A nanobody against a Bacillaceae anti-sigma factor antagonist

The site on this Bacillaceae anti-sigma factor antagonist poses a mixed chemical problem. Its helices present leucines, isoleucines and glycines alongside serine and threonine hydroxyls, with charged residues nearby, so a binder must cover nonpolar surface without stranding polar groups. All structures and outcomes here are computed, with effects on binding predicted from modelled interfaces rather than measured.

The target sequence is: MNILIDVRDLNDSKYVTIRGEIDVYTAPELKEQLLPISEMEKVNMIVDLRGVSYLDSTGLGVFIGIFKNVQKNHGEFKLVGLSERLERLFSITGLSEIMTIERKLEGELT

The starting nanobody is: QVQLVESGGGLVQAGGSLRLSCAASGSISGMAIMGWYRQAPGKQRELVAAITSSGDTVYADSVKGRFTLSRDNAKNTVYLQMNSLKPEDTAVYYCNVLNRDSYWGQGTQVTVSS

Backbone model:
């Protein structure tokens, strides 16, 4: 198992910290842990990718599915702590125009 | 190692419809994300729609409700049904397959006249 997932309640938000690599081997556990949270009504889910060293299309697919589920349940989904490489991945794929991605880490909101 | 064949583009009047298809061949992970991007002259390439292997879709706001992306995993083919076309949809449409690497088609022209 190559990822560590921590979920905390933080000021009415579910704050998720992920460490390690998100790929075909780890994505199922990531989905299993995040899916119940994404089904909560009006959840504010923040996913911190600071500790994520690798993310491929399998991991992107998990985040897309979680994002869609959060929206379906009238919540908000936000990615924070992306490395430069990950920011470029979301920019190049255009997903940064669909999902909320915070360039600044904690405490900087509009 | 992955080859993409796009088809279905063309010239259509505003309000019309087109269906784009993109068939992928070669070594493709079953977990690949497939989709369509477009680029109008003088603009950057933008995401139109993407679909995961499990069938989850995302759409650009500009096309929501008008475009539908579907996927046939057995044929590694995606289809973009484009309804209620507008002149601002005029662009070259590129098929994309994302797995470990990103693969692009040659593009197909869609022109929507008023």
């Amino acid at each position: 198992m190559n990822i560590l997932i921590d979920v905390r309640d933080l000021n009415d938000s579910k704050y998720v910290t992920i460490r390690g690599e998100i790929d075909v081997y780890t994505a199922p556990e990531l989905k299993e842990q995040l899916l119940p949270i994404s089904e909560m009504e009006k959840v504010n889910m923040i996913v911190d990718l600071r500790g994520v060293s690798y993310l491929d299309s399998t991991g992107l697919g998990v985040f897309i599915g979680i994002f869609k589920n959060v929206q379906k349940n009238h919540g908000e989904f936000k990615l924070v702590g992306l490395s430069e490489r990950l920011e470029r991945l979301f920019s190049i794929t255009g997903l940064s125009e669909i999902m909320t991605i915070e360039r600044k880490l904690e405490g900087e909101l509009t | 190692q992955v080859q993409l064949v796009e088809s279905g583009g063309g010239l259509v009047q505003a309000g019309g419809s087109l269906r784009l298809s993109c068939a992928a061949s070669g070594s493709i992970s079953g977990m690949a994300i497939m989709g369509w991007y477009r680029q109008a002259p003088g603009k950057q390439r933008e995401l139109v729609a993407a679909i995961t292997s499990s069938g989850d879709t995302v759409y650009a706001d500009s096309v929501k409700g008008r475009f539908t992306l579907s996927r046939d995993n057995a044929k590694n083919t995606v289809y973009l049904q484009m309804n209620s076309l507008k002149p601002e949809d005029t662009a070259v449409y590129y098929c994309n397959v994302l797995n470990r690497d990103s693969y692009w088609g040659q593009g197909t022209q869609v022109t929507v006249s008023s």

Numbering runs sequentially along each chain, not by an antibody scheme. At the start, the nanobody's CDR1 lies against target Ser57, Thr58 and Leu60, its CDR2 follows the helix carrying target Gly61 to Lys68, and its framework meets target Thr93, Gly94 and Ile98.

We begin in CDR1 with M31H, replacing a methionine that rests on target Thr58. The variant ranks better and becomes the running best. Histidine keeps that contact, adds target Val24 and hydrogen-bonds through its backbone to target Ser57. A compact, polar ring plausibly suits this partly polar edge.

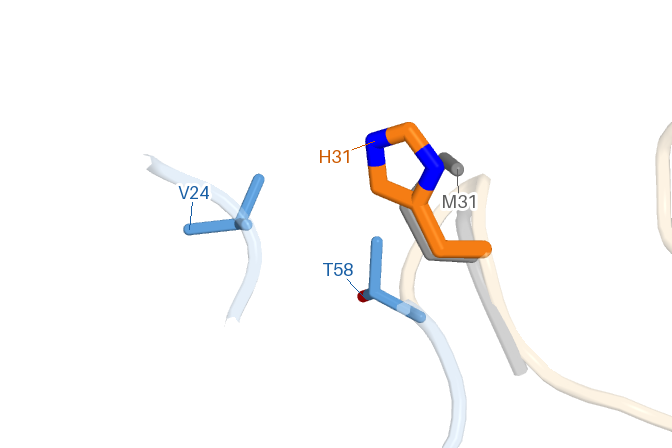
M31H beside target Val24 and Thr58, with the old side chain gray, the new one orange and target residues blue. Here and below, any dashes link polar atoms that lie close in one sampled model; the description keeps to bonds found in a majority of the models.

In CDR3, L98F replaces a leucine that only grazes target Ser57, Leu60 and Thr93. The ranking is about the same, so leucine stays. The ring settles against target Ser57, Leu60 and Leu89, and binder Asn99 gains hydrogen bonds to that serine, yet the extra contact brings no clear benefit.

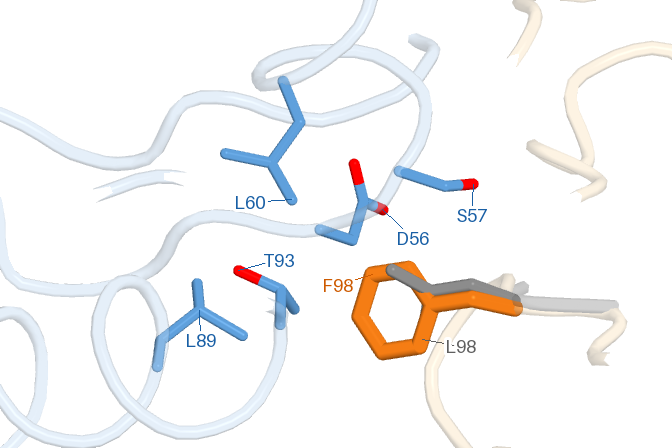
L98F with target Asp56, Ser57, Leu60, Leu89 and Thr93.

T57I and S102M come together. Binder Thr57, in CDR2, makes a backbone hydrogen bond to target Lys68, while binder Ser102, in CDR3, has no steady partner. This pair ranks better and is carried forward. Isoleucine preserves the bond, methionine reaches target Ile92 and Thr93, and binder Thr52 picks up target Gly61. The added nonpolar packing is a likely contributor, though neither substitution is tested alone.

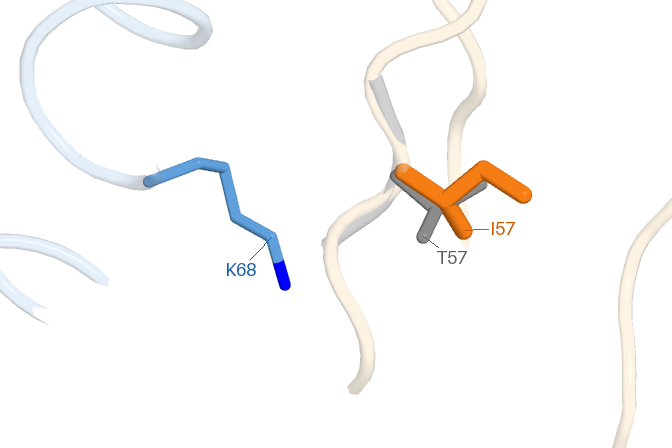
T57I next to target Lys68.

L98F is tried on this background, where the leucine still only skims target Ser57, Leu60 and Thr93. The ranking again holds level, and the substitution is dropped. Phenylalanine covers target Asp56, Ser57, Leu60 and Leu89, and binder Asn99 pairs backbones with the serine. Apparently the ring fits but does little by itself.

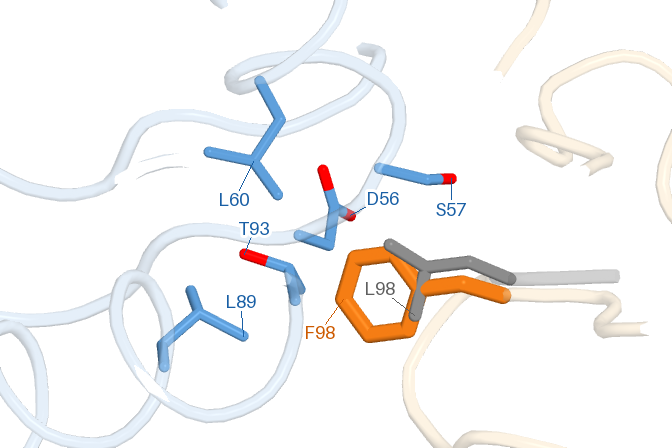
L98F among target Asp56, Ser57, Leu60, Leu89 and Thr93.

H31W changes the histidine on target Val24 and Thr58, while R100L changes a CDR3 arginine brushing target Tyr54. The variant ranks far worse. Tryptophan keeps the backbone bond and lies on target Ser57 and Thr58 but loses Val24, while leucine remains peripheral. The indole may be too large, or the lost charge may matter.

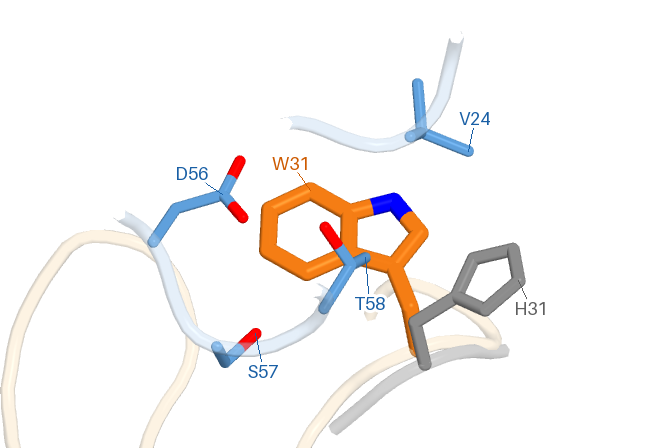
H31W with target Val24, Asp56, Ser57 and Thr58.

Next are I57F, V58N and N99Y. Binder Ile57 and Asn99 make backbone hydrogen bonds to target Lys68 and Ser57, respectively, and binder Val58 sits against target Phe67, Lys68 and Ile98. Together they rank far worse, and the model cannot place the nanobody reliably. An amide on a greasy patch could be costly, but so could either new ring.

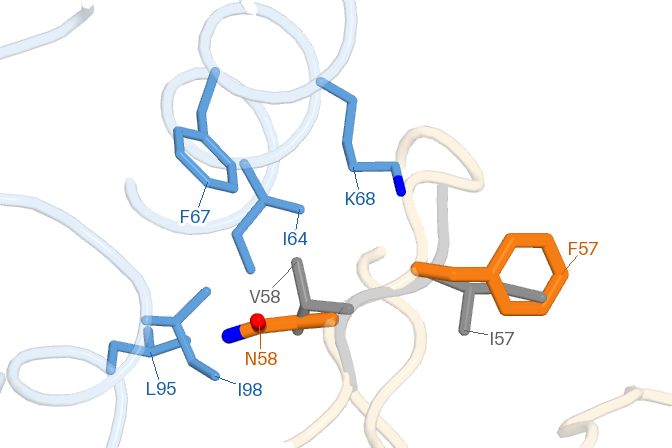
V58N and I57F overlaid on the earlier design's pose, near target Ile64, Phe67, Lys68, Leu95 and Ile98.

Another variant combines H31M, N99S and D101R. The histidine touches target Val24 and Thr58, the asparagine bonds to target Ser57, and the CDR3 aspartate has no lasting contact. It ranks about level and is set aside. Methionine loses Val24 but keeps the backbone bond to Ser57, the new serine makes only slight contact, and arginine finds no partner. The contacts do not explain why these losses cost so little.

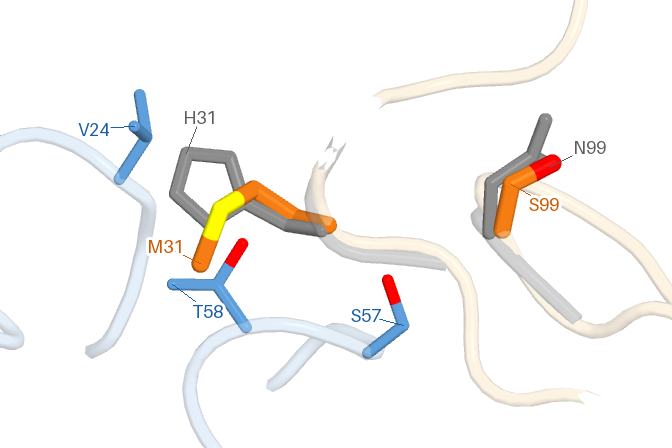
H31M and N99S beside target Val24, Ser57 and Thr58.

Y59T, L98F and N99R follow. In the binder, CDR2 Tyr59 grazes target Ile98, Leu98 skims target Ser57, Leu60 and Thr93, and Asn99 has its backbone bond to Ser57. The combination ranks better and becomes the running best. Arginine forms a salt bridge with target Asp56 and hydrogen-bonds to target Ser57 through both backbone and side chain. Phenylalanine covers target Asp56, Ser57, Leu60 and Leu89, threonine stays marginal, and binder Asp56 slips off target Gly65. Since L98F alone made no difference, the arginine probably contributes, perhaps supported by the ring.

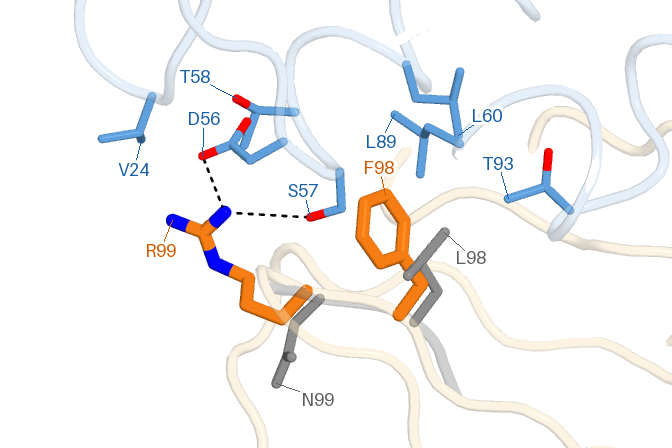
L98F and N99R with target Val24, Asp56, Ser57, Thr58, Leu60, Leu89 and Thr93.

D56E lengthens the binder's own Asp56, in CDR2, now only loosely near target Ile64, Gly65 and Lys68. The ranking is essentially unchanged, and aspartate stays. Glutamate reaches Gly65 but forms no salt bridge with the lysine, which may be why length adds little.

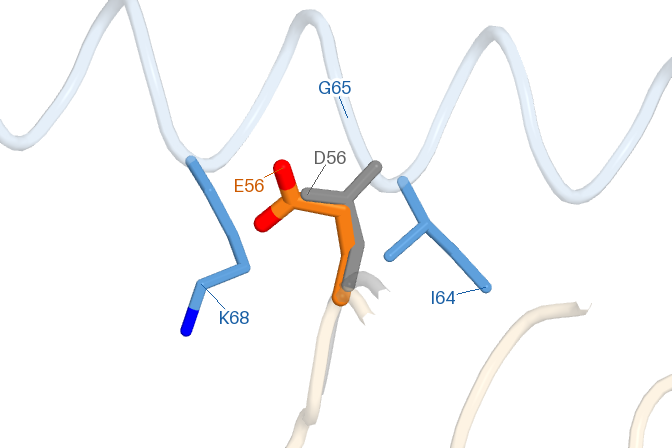
D56E near target Ile64, Gly65 and Lys68.

M102Y puts a ring in place of the methionine lying on target Ile92 and Thr93. It ranks worse. Tyrosine touches target Leu89 and Ile92 but gives up Thr93, suggesting that a flexible chain follows this surface more closely.

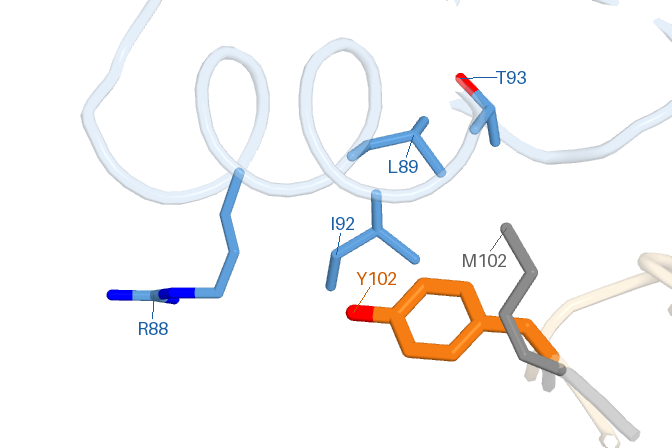
M102Y with target Arg88, Leu89, Ile92 and Thr93.

R99K exchanges the arginine that engages target Asp56 and Ser57 for another cation. This variant ranks worse. Lysine keeps the backbone bonds but loses the salt bridge and the side-chain bond, and binder His31 leaves target Thr58. Charge alone seems insufficient without the reach and multiple donors of a guanidinium group.

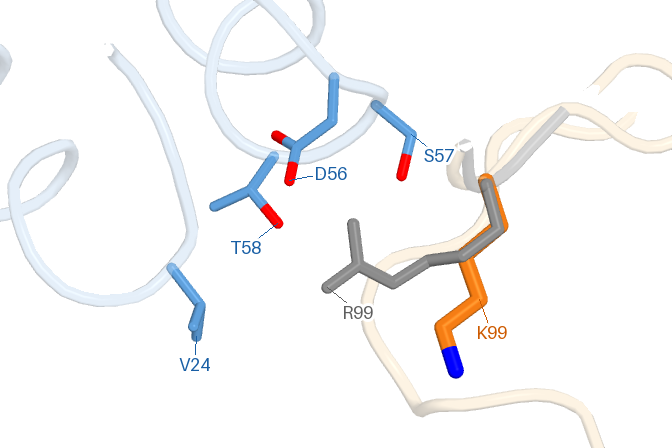
R99K beside target Val24, Asp56, Ser57 and Thr58.

V58I enlarges a CDR2 valine that now just brushes target Ile64, Lys68 and Leu95. It ranks much the same, so valine remains. Isoleucine nestles against target Ile64, Phe67, Leu95 and Ile98, so the patch appears to accept another carbon without rewarding it.

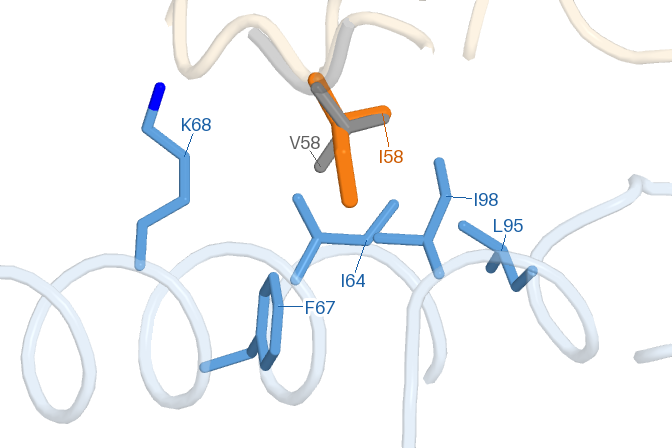
V58I among target Ile64, Phe67, Lys68, Leu95 and Ile98.

With F98H, the ring covering target Asp56, Ser57, Leu60 and Leu89 becomes smaller and more polar. The design ranks worse. Histidine holds only Ser57, by packing and a backbone bond, and although binder Asp56 regains target Gly65, binder Arg99 loses its salt bridge. Phenylalanine may therefore both cover the leucines and help position the arginine.

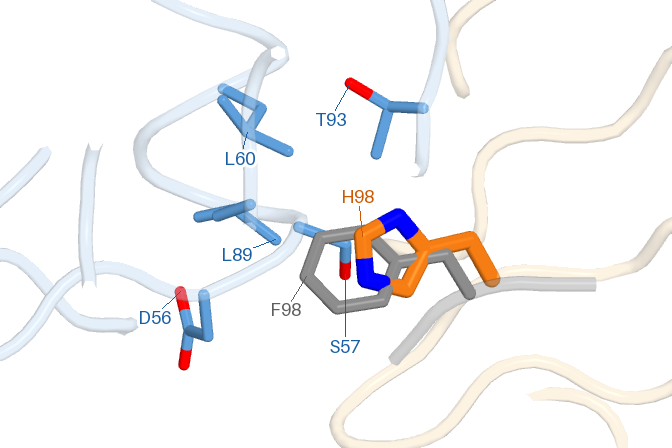
F98H with target Asp56, Ser57, Leu60, Leu89 and Thr93.

A32S alters a CDR1 alanine grazing target Ser57, and V58Y alters the valine near target Ile64, Lys68 and Leu95. The pair ranks far worse, with no dependable binding geometry. Tyrosine may crowd the target helix, though the serine cannot be excluded as the cause.

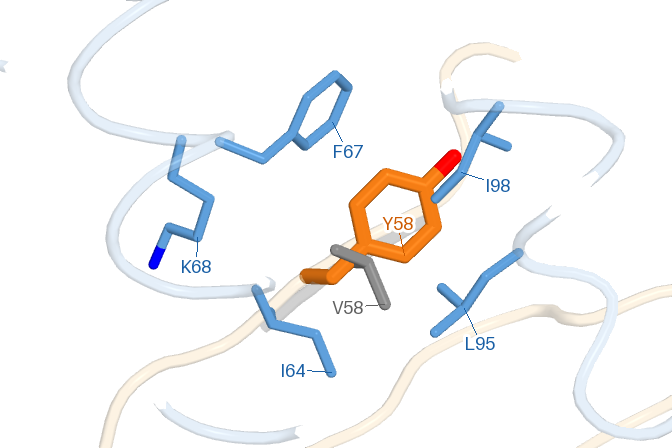
V58Y near target Ile64, Phe67, Lys68, Leu95 and Ile98.

T52R, T59Q and R100K are made together. Binder Thr52, in CDR2, rests on target Gly61 and Ile64, binder Thr59 skims target Ile98, and binder Arg100 lightly meets target Tyr54 and Asp56. The variant ranks far worse, and its placement is uncertain. My suspicion falls on the new arginine, because a helix face at a glycine allows a close approach that a long, charged side chain could block.

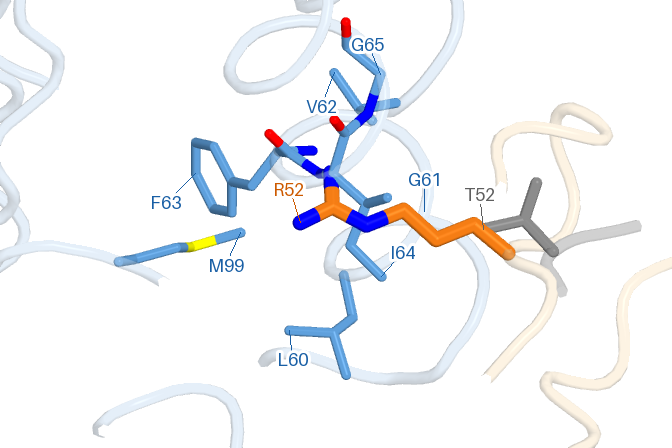
T52R overlaid on the earlier design's pose, with target Leu60, Gly61, Val62, Phe63, Ile64, Gly65 and Met99.

I57L and F98Y change the residue whose backbone bonds to target Lys68 and the ring over target Asp56, Ser57, Leu60 and Leu89. Together they rank far worse. Both keep their contacts, but binder His31 loses target Thr58 and binder Thr52 loses target Gly61. A poorly accommodated hydroxyl might shift the nanobody, though the contacts hardly account for so large a drop.

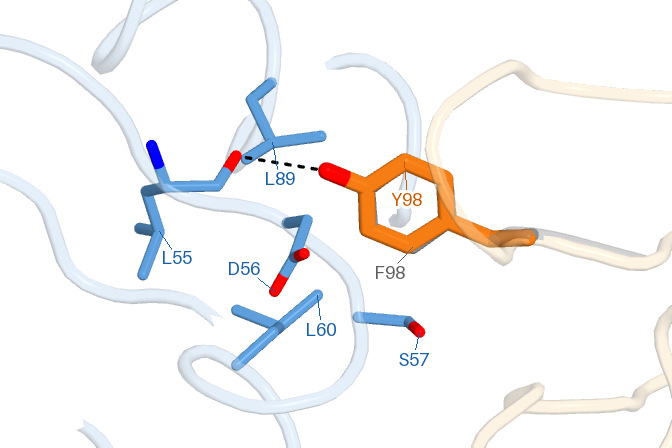
F98Y with target Leu55, Asp56, Ser57, Leu60 and Leu89.

I33V shortens a CDR1 isoleucine lying on target Ser57 and Leu60, while V58T adds a hydroxyl to the position near target Ile64, Lys68 and Leu95. This too ranks far worse. The new valine no longer reaches Leu60, and threonine only grazes target Lys68, Leu95 and Ile98. Both plausibly reduce nonpolar cover.

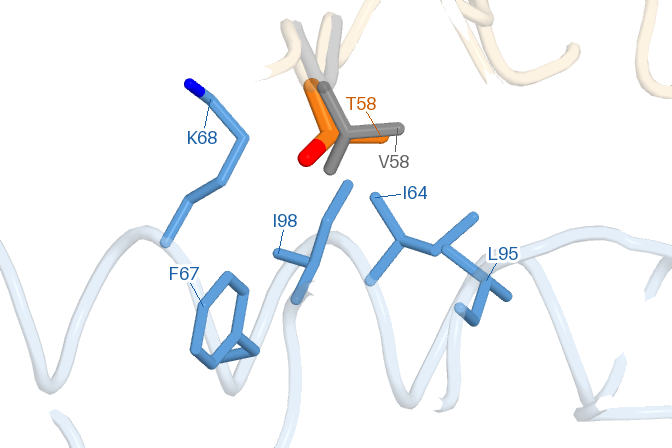
V58T among target Ile64, Phe67, Lys68, Leu95 and Ile98.

T59W replaces the threonine skimming target Ile98. The ranking scarcely moves, and threonine is kept. Tryptophan is just as remote, suggesting that this side chain lies largely outside the interface.

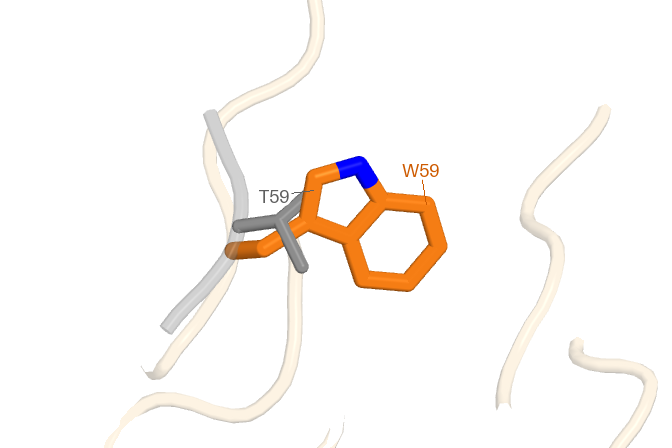
T59W, with no target residue close enough to draw.

M102V shortens the methionine on target Ile92 and Thr93. It ranks worse. Valine retains only Ile92, so, as with tyrosine, losing Thr93 may be the cost.

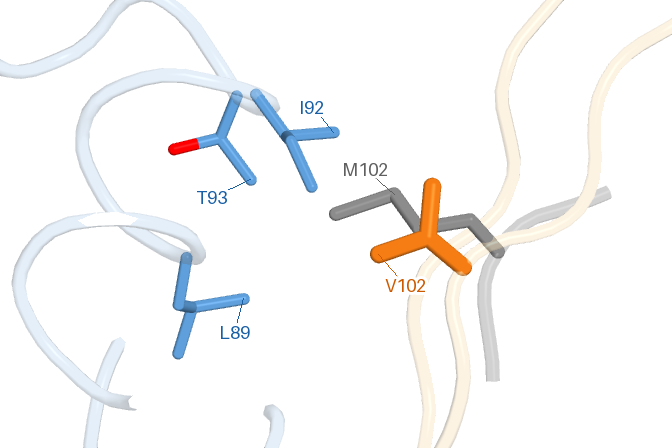
M102V beside target Leu89, Ile92 and Thr93.

The best design overall carries M31H, T57I, Y59T, L98F, N99R and S102M. It ranks far better than the start, with a confidently predicted interface.

Its sequence is: QVQLVESGGGLVQAGGSLRLSCAASGSISGHAIMGWYRQAPGKQRELVAAITSSGDIVTADSVKGRFTLSRDNAKNTVYLQMNSLKPEDTAVYYCNVFRRDMYWGQGTQVTVSS

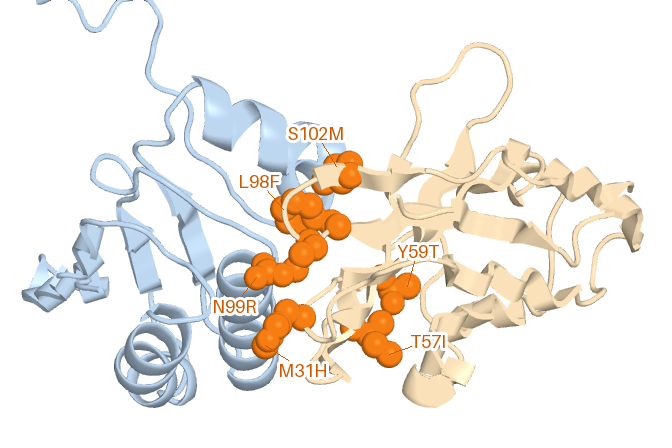
The final complex, with the target pale blue, the binder pale orange and side chains that differ from the start as orange spheres.

For this target, the predictions favor a CDR3 that joins polar recognition to nonpolar cover. Binder Arg99 engages target Asp56 and Ser57, binder Phe98 beside it covers target Leu60 and Leu89, and flexible binder Met102 spans target Ile92 and Thr93. In CDR1 they favor compact His31 against target Val24 and Thr58, and Ile33 reaching target Leu60. CDR2 keeps a small Thr52 over target Gly61, a backbone bond from Ile57 to target Lys68, and valine or isoleucine at binder position 58. Framework Tyr37 and Leu47, never varied, hold the target around Thr93 and Ile98, while binder position 59 seems permissive.

The predictions disfavor lysine at binder position 99, histidine at 98, and tyrosine or valine at 102. Less certainly, because these changes came with others, they argue against very bulky residues at binder positions 31 and 52, polar or aromatic ones at 58, shortening at 33 and tyrosine at 98.